# Changing a nanobody against thioredoxin

The target is thioredoxin from Bacillales.

Target sequence: MVKELRANEFDTLVKAEEKPVVLKFTADWCPGCKQLAPIVESVAEELEEEIAFYHVDVDEELEFAQQYQVMSIPTLILFKNGEEADRVTAPEASEEVVRDFSSQ

Starting nanobody, numbered sequentially: EVQLVESGGGVVQPGGSLRLSCAASGFTVSTYNMYWYRQAAGIERELIAAIRLNAPPDYVDSVKGRFTISRDNSENTMYLQMNSLRAEDTGLYYCATMMLDPGRYLTRYWGQGTLVTVSS

Here is the predicted structure of the unmutated complex.
Amino acid sequence: MVKELRANEFDTLVKAEEKPVVLKFTADWCPGCKQLAPIVESVAEELEEEIAFYHVDVDEELEFAQQYQVMSIPTLILFKNGEEADRVTAPEASEEVVRDFSSQ
Amino acid sequence: EVQLVESGGGVVQPGGSLRLSCAASGFTVSTYNMYWYRQAAGIERELIAAIRLNAPPDYVDSVKGRFTISRDNSENTMYLQMNSLRAEDTGLYYCATMMLDPGRYLTRYWGQGTLVTVSS
């Protein structure tokens, strides 16, 4: 299950992490987020050993989302060595799309 | 057009009670997470209570056991029942929600606030 990341955990869970990290910016009232959620769960389980996945609740962490200029949800951001490597907003809810994004 | 209008603030003695209301229009209160914030003079707004779609209501420690957040879908209104009020509860109380507005931007909506003064 993709765990929640709070903004104050970013340094330990993302910057200190040697594996790539995917953050999913989301909210429980967001229809596109609900469609994407099971897809990301499946890919996260598949890639558990290679990539760390977390979700960020924008209701709780709006300032953090604004810091990364997340203007809409769902948004996935890929981090490598604590730095943003890529992002996608409103990706297609398919395992292929999410896997390809996460594994680059 | 999304609007939030707070009411129910006033002057009350320590130990007293007030019930705040947040009347919503332009959306349905049962379909979004909704929040109460409070702002004391000279400091930033503080989240104090949340009513969520998929979790129990949540409160900051300083109000747990004294405040109760609720909503009435038939009146499209959220409430904050405040009991055992203390001087430190004095401030402006705001209701808030977040959604994607037209143009698909994350937007937090606020009411104008209702003043609660707890003094002897």

Every structure and binding effect here is a computational prediction, not a measurement.

## Mutant 1

Binder Arg52 forms a salt bridge with target Glu60. Would binding be better or worse with valine in its place?

Result: Far worse, by prediction, with no reliable pose. The cause may be leaving Glu60 without a positive partner, or valine's short, branched shape.

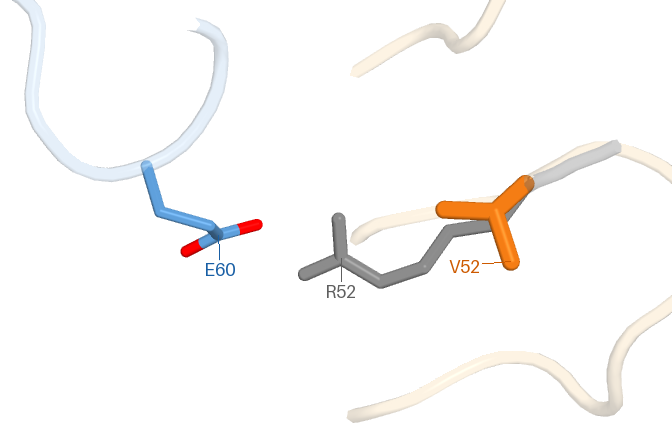
Valine (orange) in place of Arg52 (gray), overlaid on the earlier pose, with target Glu60 (blue). Here and below, any dashes link polar atoms that lie close in one sampled model; the text follows the consensus of the predictions, so the two can differ.

## Mutant 2

Binder Tyr32 rests on target Trp29, while binder Leu106 touches target Trp29, Val58 and Ile73 and pairs backbones with Met71. What happens with isoleucine in place of Tyr32 and methionine in place of Leu106?

Result: Complex formation is predicted to be strongly disfavoured. The pose is uncertain, and either change could be responsible.

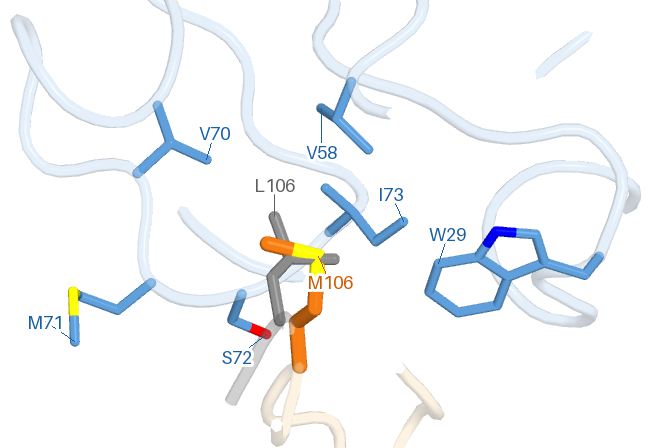
Methionine in place of Leu106, near target Trp29, Val58, Met71 and Ile73.

## Mutant 3

Does lysine in place of that same Leu106, alone, beat the incumbent, the best design so far?

Result: No, predicted binding is far worse, with no dependable pose. This hydrophobic patch probably resists burying a charge.

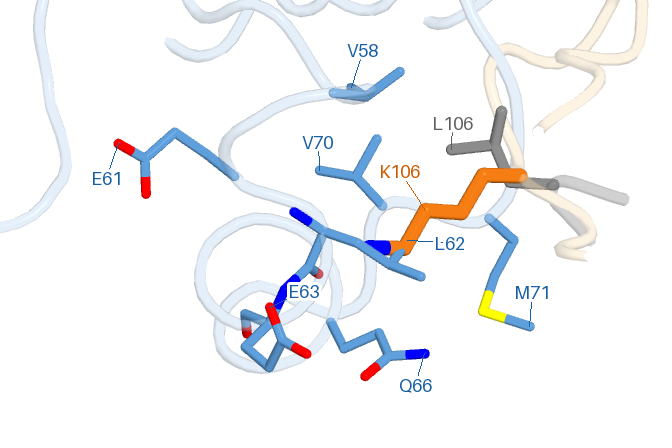
Lysine in place of Leu106, overlaid on the earlier pose, near target Val58, Leu62 and Met71.

## Mutant 4

Binder Leu53 lies against target Asp28 and Trp29. True or false: glycine in its place weakens binding?

Result: True, as modelled, and the placement becomes uncertain. Glycine likely removes useful packing and loosens the loop.

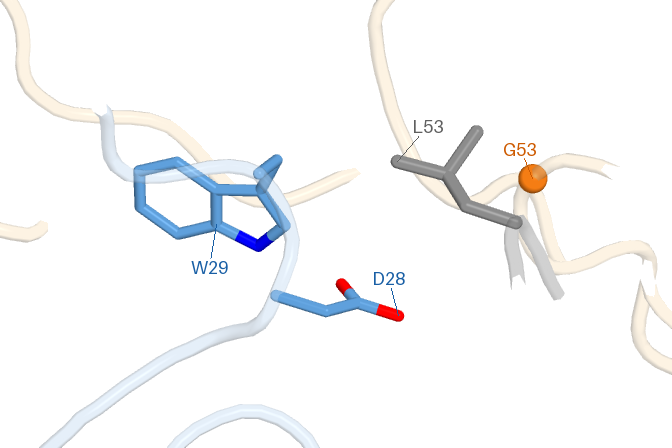
Glycine in place of Leu53, beside target Asp28 and Trp29.

## Mutant 5

Binder Tyr35 touches target Asp59, and binder Leu100 touches target Trp29, Ser72 and Ile73. What is the effect of asparagine in place of Tyr35 and phenylalanine in place of Leu100?

Result: Very unfavourable: predicted binding suffers badly. No trustworthy pose emerges to show which change matters.

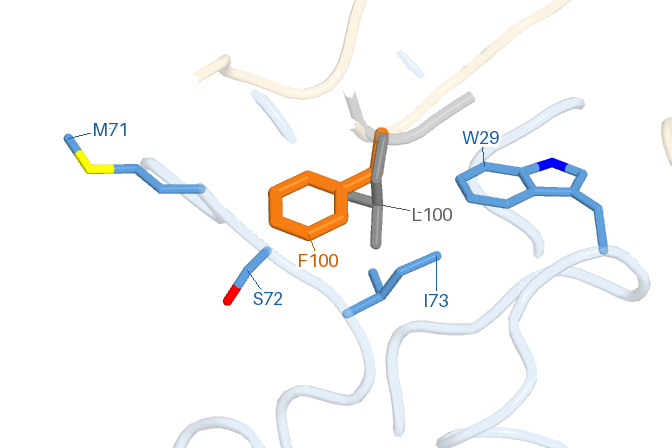
Phenylalanine in place of Leu100, near target Trp29, Ser72 and Ile73.

## Mutant 6

Binder Met98, in CDR3, meets target Trp29, Asp59 and Leu62. Would valine in its place bind better or worse?

Result: Better, by prediction, making this the incumbent. Val98 packs only against Asp59, while binder Leu106 gains target Leu62 and binder Leu100 loses target Ile73. These contacts do not clearly explain the gain.

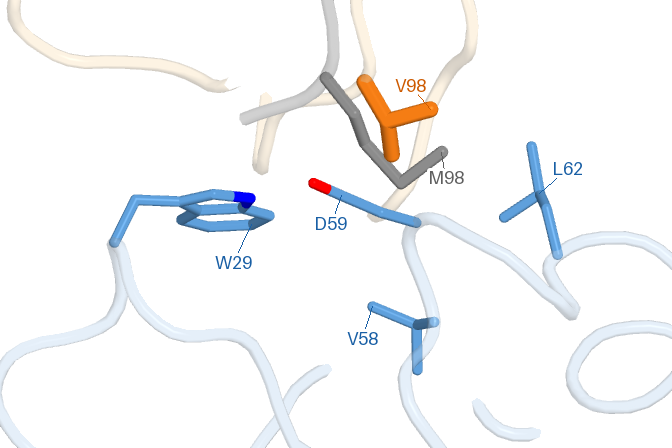
Valine in place of Met98, near target Trp29, Asp59 and Leu62.

## Mutant 7

Binder Tyr35 now hydrogen-bonds to target Asp59, and binder Leu106 contacts target Trp29, Val58, Leu62, Met71 and Ile73. How does the complex fare with valine in place of each?

Result: Its formation is predicted to be strongly disfavoured, with no settled pose. Valine may be too short at either site.

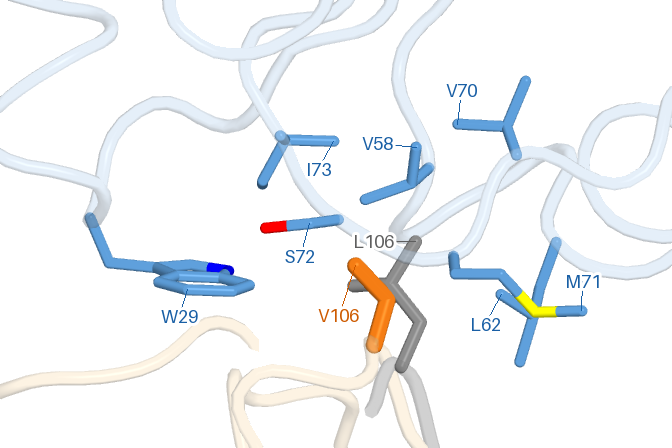
Valine in place of Leu106, near target Trp29, Val58, Leu62 and Ile73.

## Mutant 8

Binder Arg108 leans on target Leu62 and forms a salt bridge with Glu63. Is tyrosine in its place better or worse?

Result: Far worse in predicted binding, and the pose is unreliable. A rigid, neutral ring may fit this acidic edge poorly.

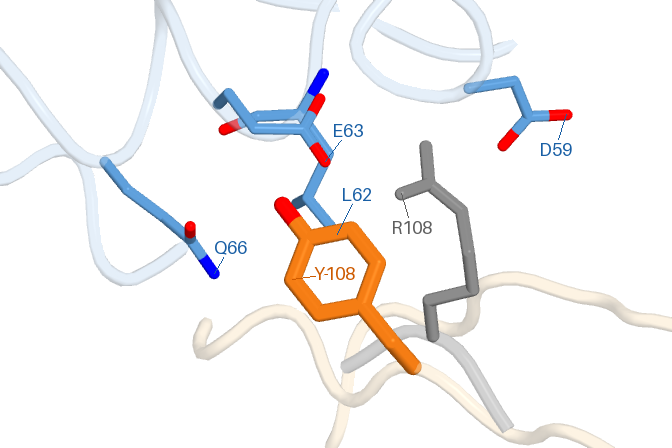
Tyrosine in place of Arg108, overlaid on the earlier pose, near target Leu62 and Glu63.

## Mutant 9

Binder Tyr35 both touches and hydrogen-bonds to target Asp59. True or false: lysine in its place weakens binding?

Result: False; predicted binding improves, and this becomes the incumbent. Lys35 hydrogen-bonds to the backbone of target Asp59 and forms a salt bridge with Glu60, while binder Val98 reaches target Leu62. A positive charge probably suits these adjacent acids.

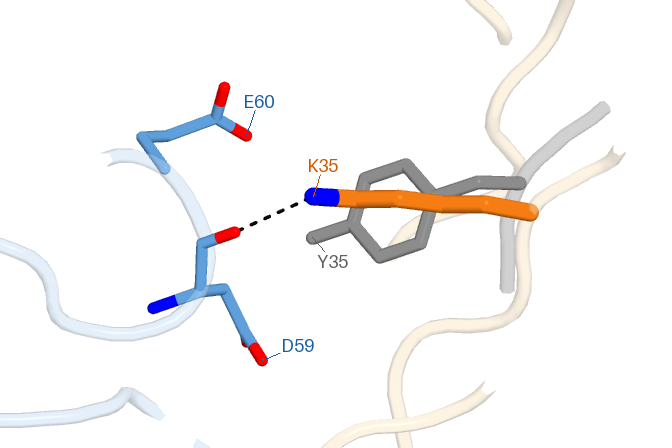
Lysine in place of Tyr35, beside target Asp59 and Glu60.

## Mutant 10

Binder Asn33 hydrogen-bonds to target Asp28 and Asp59, and binder Asn54 to Asp28. What is the effect of leucine in place of Asn33 and histidine in place of Asn54?

Result: Very unfavourable for computed binding, with no convincing pose. Bulkier residues may disrupt this polar patch, though their separate effects are unknown.

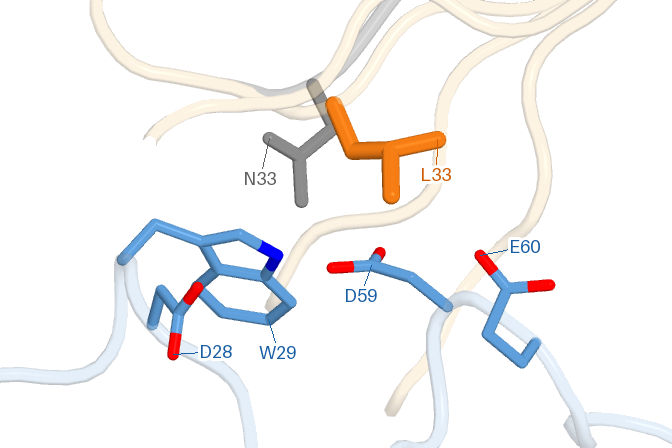
Leucine in place of Asn33, near target Asp28 and Asp59.

## Mutant 11

Binder Tyr32 touches target Trp29, and binder Tyr105 touches target Met71. Would binding be better or worse with aspartate in place of Tyr32 and tryptophan in place of Tyr105?

Result: Far worse, as modelled. Trp105 keeps the Met71 contact, but Asp32 sits near target Asp59. Repulsion is a plausible cause, although neither change is tested alone.

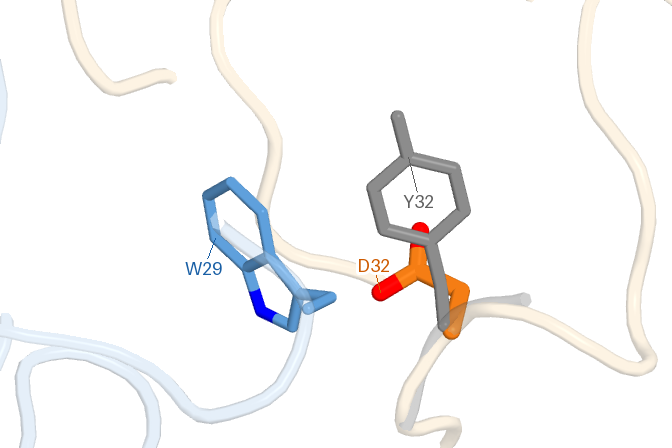
Aspartate in place of Tyr32, beside target Trp29.

## Mutant 12

Binder Asn33 bonds to target Asp28 and Asp59, Lys35 to target Asp59 and Glu60, and Tyr105 touches target Met71. What happens with glycine in place of Asn33, tyrosine in place of Lys35 and phenylalanine in place of Tyr105?

Result: Complex formation is predicted to be about unchanged, so the incumbent stays. Gly33 makes little contact, Tyr35 bonds to Asp59 and Phe105 keeps Met71. New contacts may compensate, including a salt bridge from binder Arg52 to target Asp57.

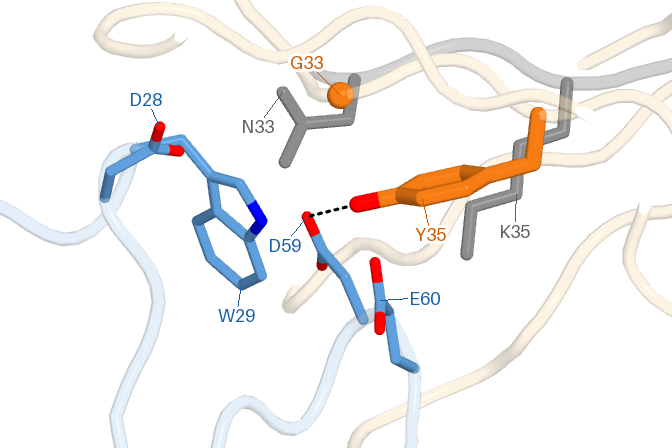
Tyrosine in place of Lys35 and glycine in place of Asn33, near target Asp28, Asp59 and Glu60.

## Mutant 13

Binder Arg52 pairs with target Glu60, and binder Tyr105 rests on target Met71. Is binding better or worse with leucine in place of Arg52 and phenylalanine in place of Tyr105?

Result: Neither; predicted binding is about equal, and the incumbent stays. Phe105 holds Met71, while Leu52 makes no lasting contact. The salt bridge may be dispensable because binder Lys35 also pairs with Glu60.

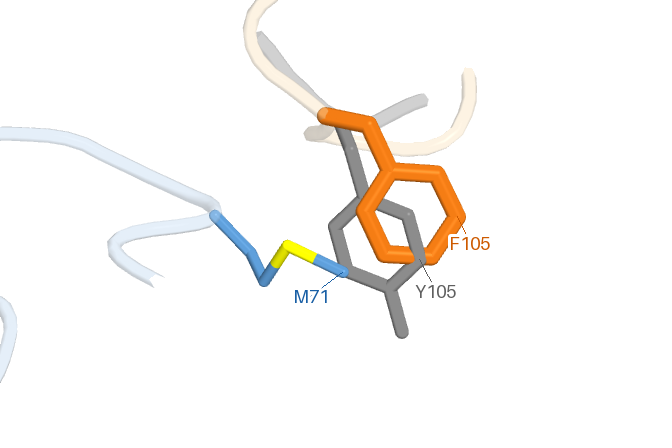
Phenylalanine in place of Tyr105, beside target Met71.

## Mutant 14

Binder Thr31 grazes target Trp29, and binder Gly103 has no consistent contact. True or false: aspartate in place of Thr31 with arginine in place of Gly103 weakens binding?

Result: False; modelled binding improves, giving a new incumbent. Neither residue adds contact, but binder Arg104 regains the starting design's backbone hydrogen bond to target Ser72. The benefit may be indirect.

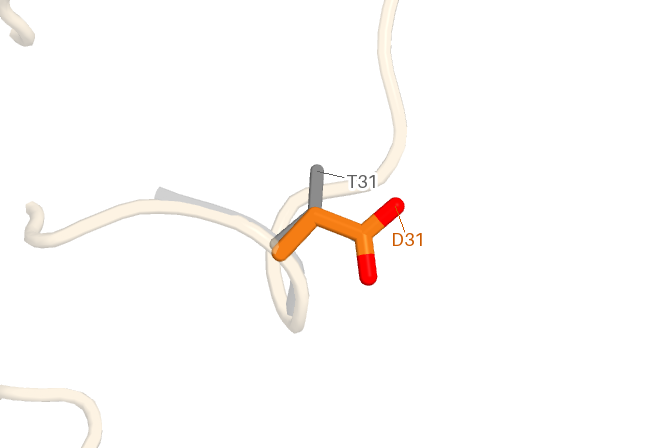
Aspartate in place of Thr31, with no target residue near enough to draw.

## Mutant 15

Binder Asn54 bonds to target Asp28, Val98 now only brushes the target, and Leu106 contacts target Trp29, Val58, Leu62, Met71 and Ile73. What is the effect of glycine in place of Asn54, leucine in place of Val98 and isoleucine in place of Leu106?

Result: Favourable: predicted binding improves, and all three carry forward. Leu98 packs against target Trp29, Val58, Asp59 and Leu62, with a backbone hydrogen bond to Trp29. Ile106 trades Trp29 and Leu62 for target Val70 and Ser72, and binder Lys35 adds a salt bridge to Asp59. Together, these gains may outweigh contacts lost at binder positions 54 and 108.

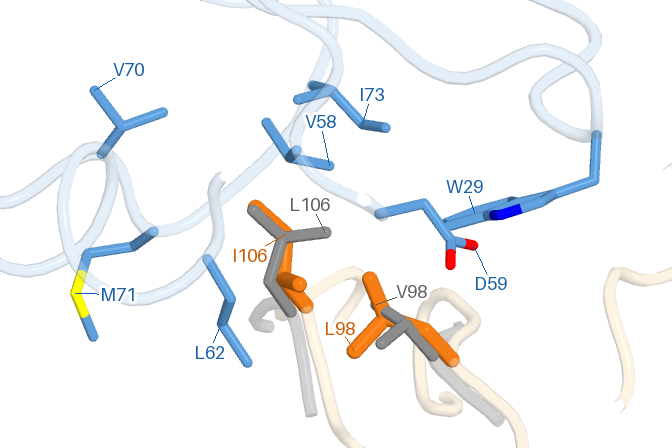
Isoleucine in place of Leu106 and leucine in place of Val98, near target Trp29, Val58, Leu62 and Val70.

## Mutant 16

Binder Leu100 now lies against target Trp29 and Ile73. Would asparagine in its place bind better or worse?

Result: Far worse, by prediction. Asn100 keeps only Trp29, and binder Arg104 loses its bond to target Ser72, though binder Arg108 gains contacts. A polar amide probably suits this greasy surface poorly.

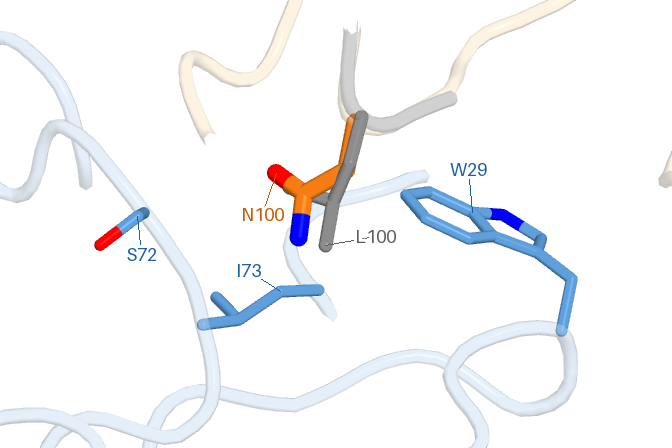
Asparagine in place of Leu100, near target Trp29, Ser72 and Ile73.

## Mutant 17

Binder Arg104 hydrogen-bonds through its backbone to target Ser72. How does asparagine in its place affect complex formation?

Result: It is predicted to be essentially unaffected, and the incumbent stays. The bond persists, presumably because it does not need the side chain.

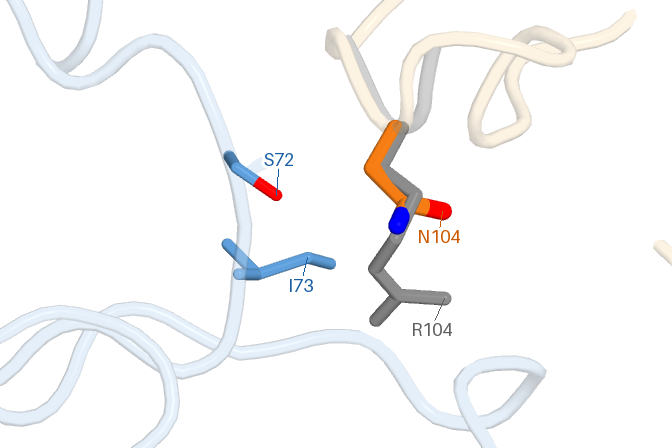
Asparagine in place of Arg104, beside target Ser72 and Ile73.

## Mutant 18

Binder Asn33 bonds to target Asp59, Tyr105 touches target Met71, and Ile106 covers target Val58 and Val70 through Ile73. Is binding better or worse with glycine in place of Asn33, arginine in place of Tyr105 and leucine in place of Ile106?

Result: Worse, as computed. Gly33 and Arg105 scarcely reach the target, while Leu106 keeps the backbone pairing with Met71. Binder Lys35 loses both salt bridges and binder Leu98 its hydrogen bond. These losses probably add up, but no single change can be blamed.

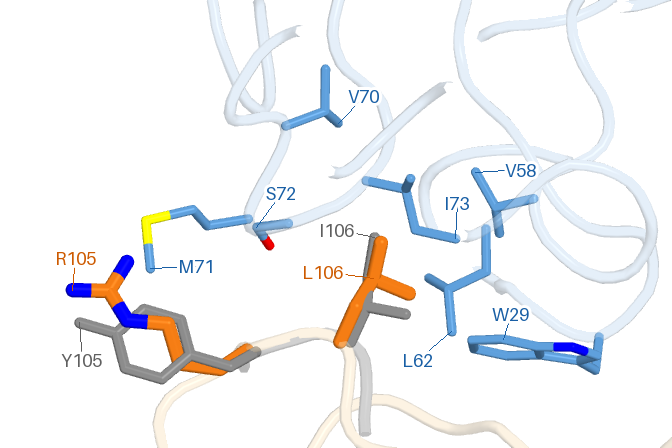
Leucine in place of Ile106 and arginine in place of Tyr105, near target Trp29, Val58, Met71 and Ile73.

## The best design and its lessons

Mutant 15 ranks highest, with far better predicted binding than the start. It carries Asp31, Lys35, Gly54, Leu98, Arg103 and Ile106.

Final sequence: EVQLVESGGGVVQPGGSLRLSCAASGFTVSDYNMKWYRQAAGIERELIAAIRLGAPPDYVDSVKGRFTISRDNSENTMYLQMNSLRAEDTGLYYCATLMLDPRRYITRYWGQGTLVTVSS

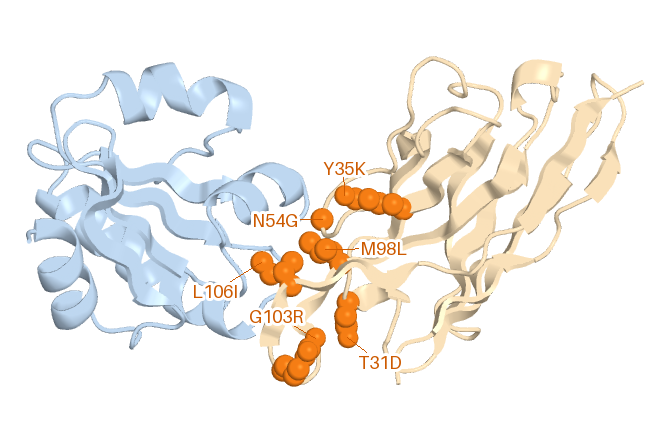
The final complex, with the target pale blue, the binder pale orange and side chains differing from the start as orange spheres.

The predictions favour aliphatic side chains at binder positions 98, 100 and 106, covering target Trp29, Val58, Leu62 and Ile73. Binder Tyr32 and Leu53 also pack against Trp29, and an aromatic residue at 105 rests on target Met71. Backbone bonds tie binder positions 104 and 106 to target Ser72 and Met71.

Facing target Asp59 and Glu60, they favour hydrogen-bond donors and positive charge, supplied by binder Asn33, Lys35 and Arg52, though each appears replaceable in some combination. They argue against lysine at binder position 106, asparagine at 100, glycine at 53, valine at 52, tyrosine at 108 and, less certainly, an acid at 32.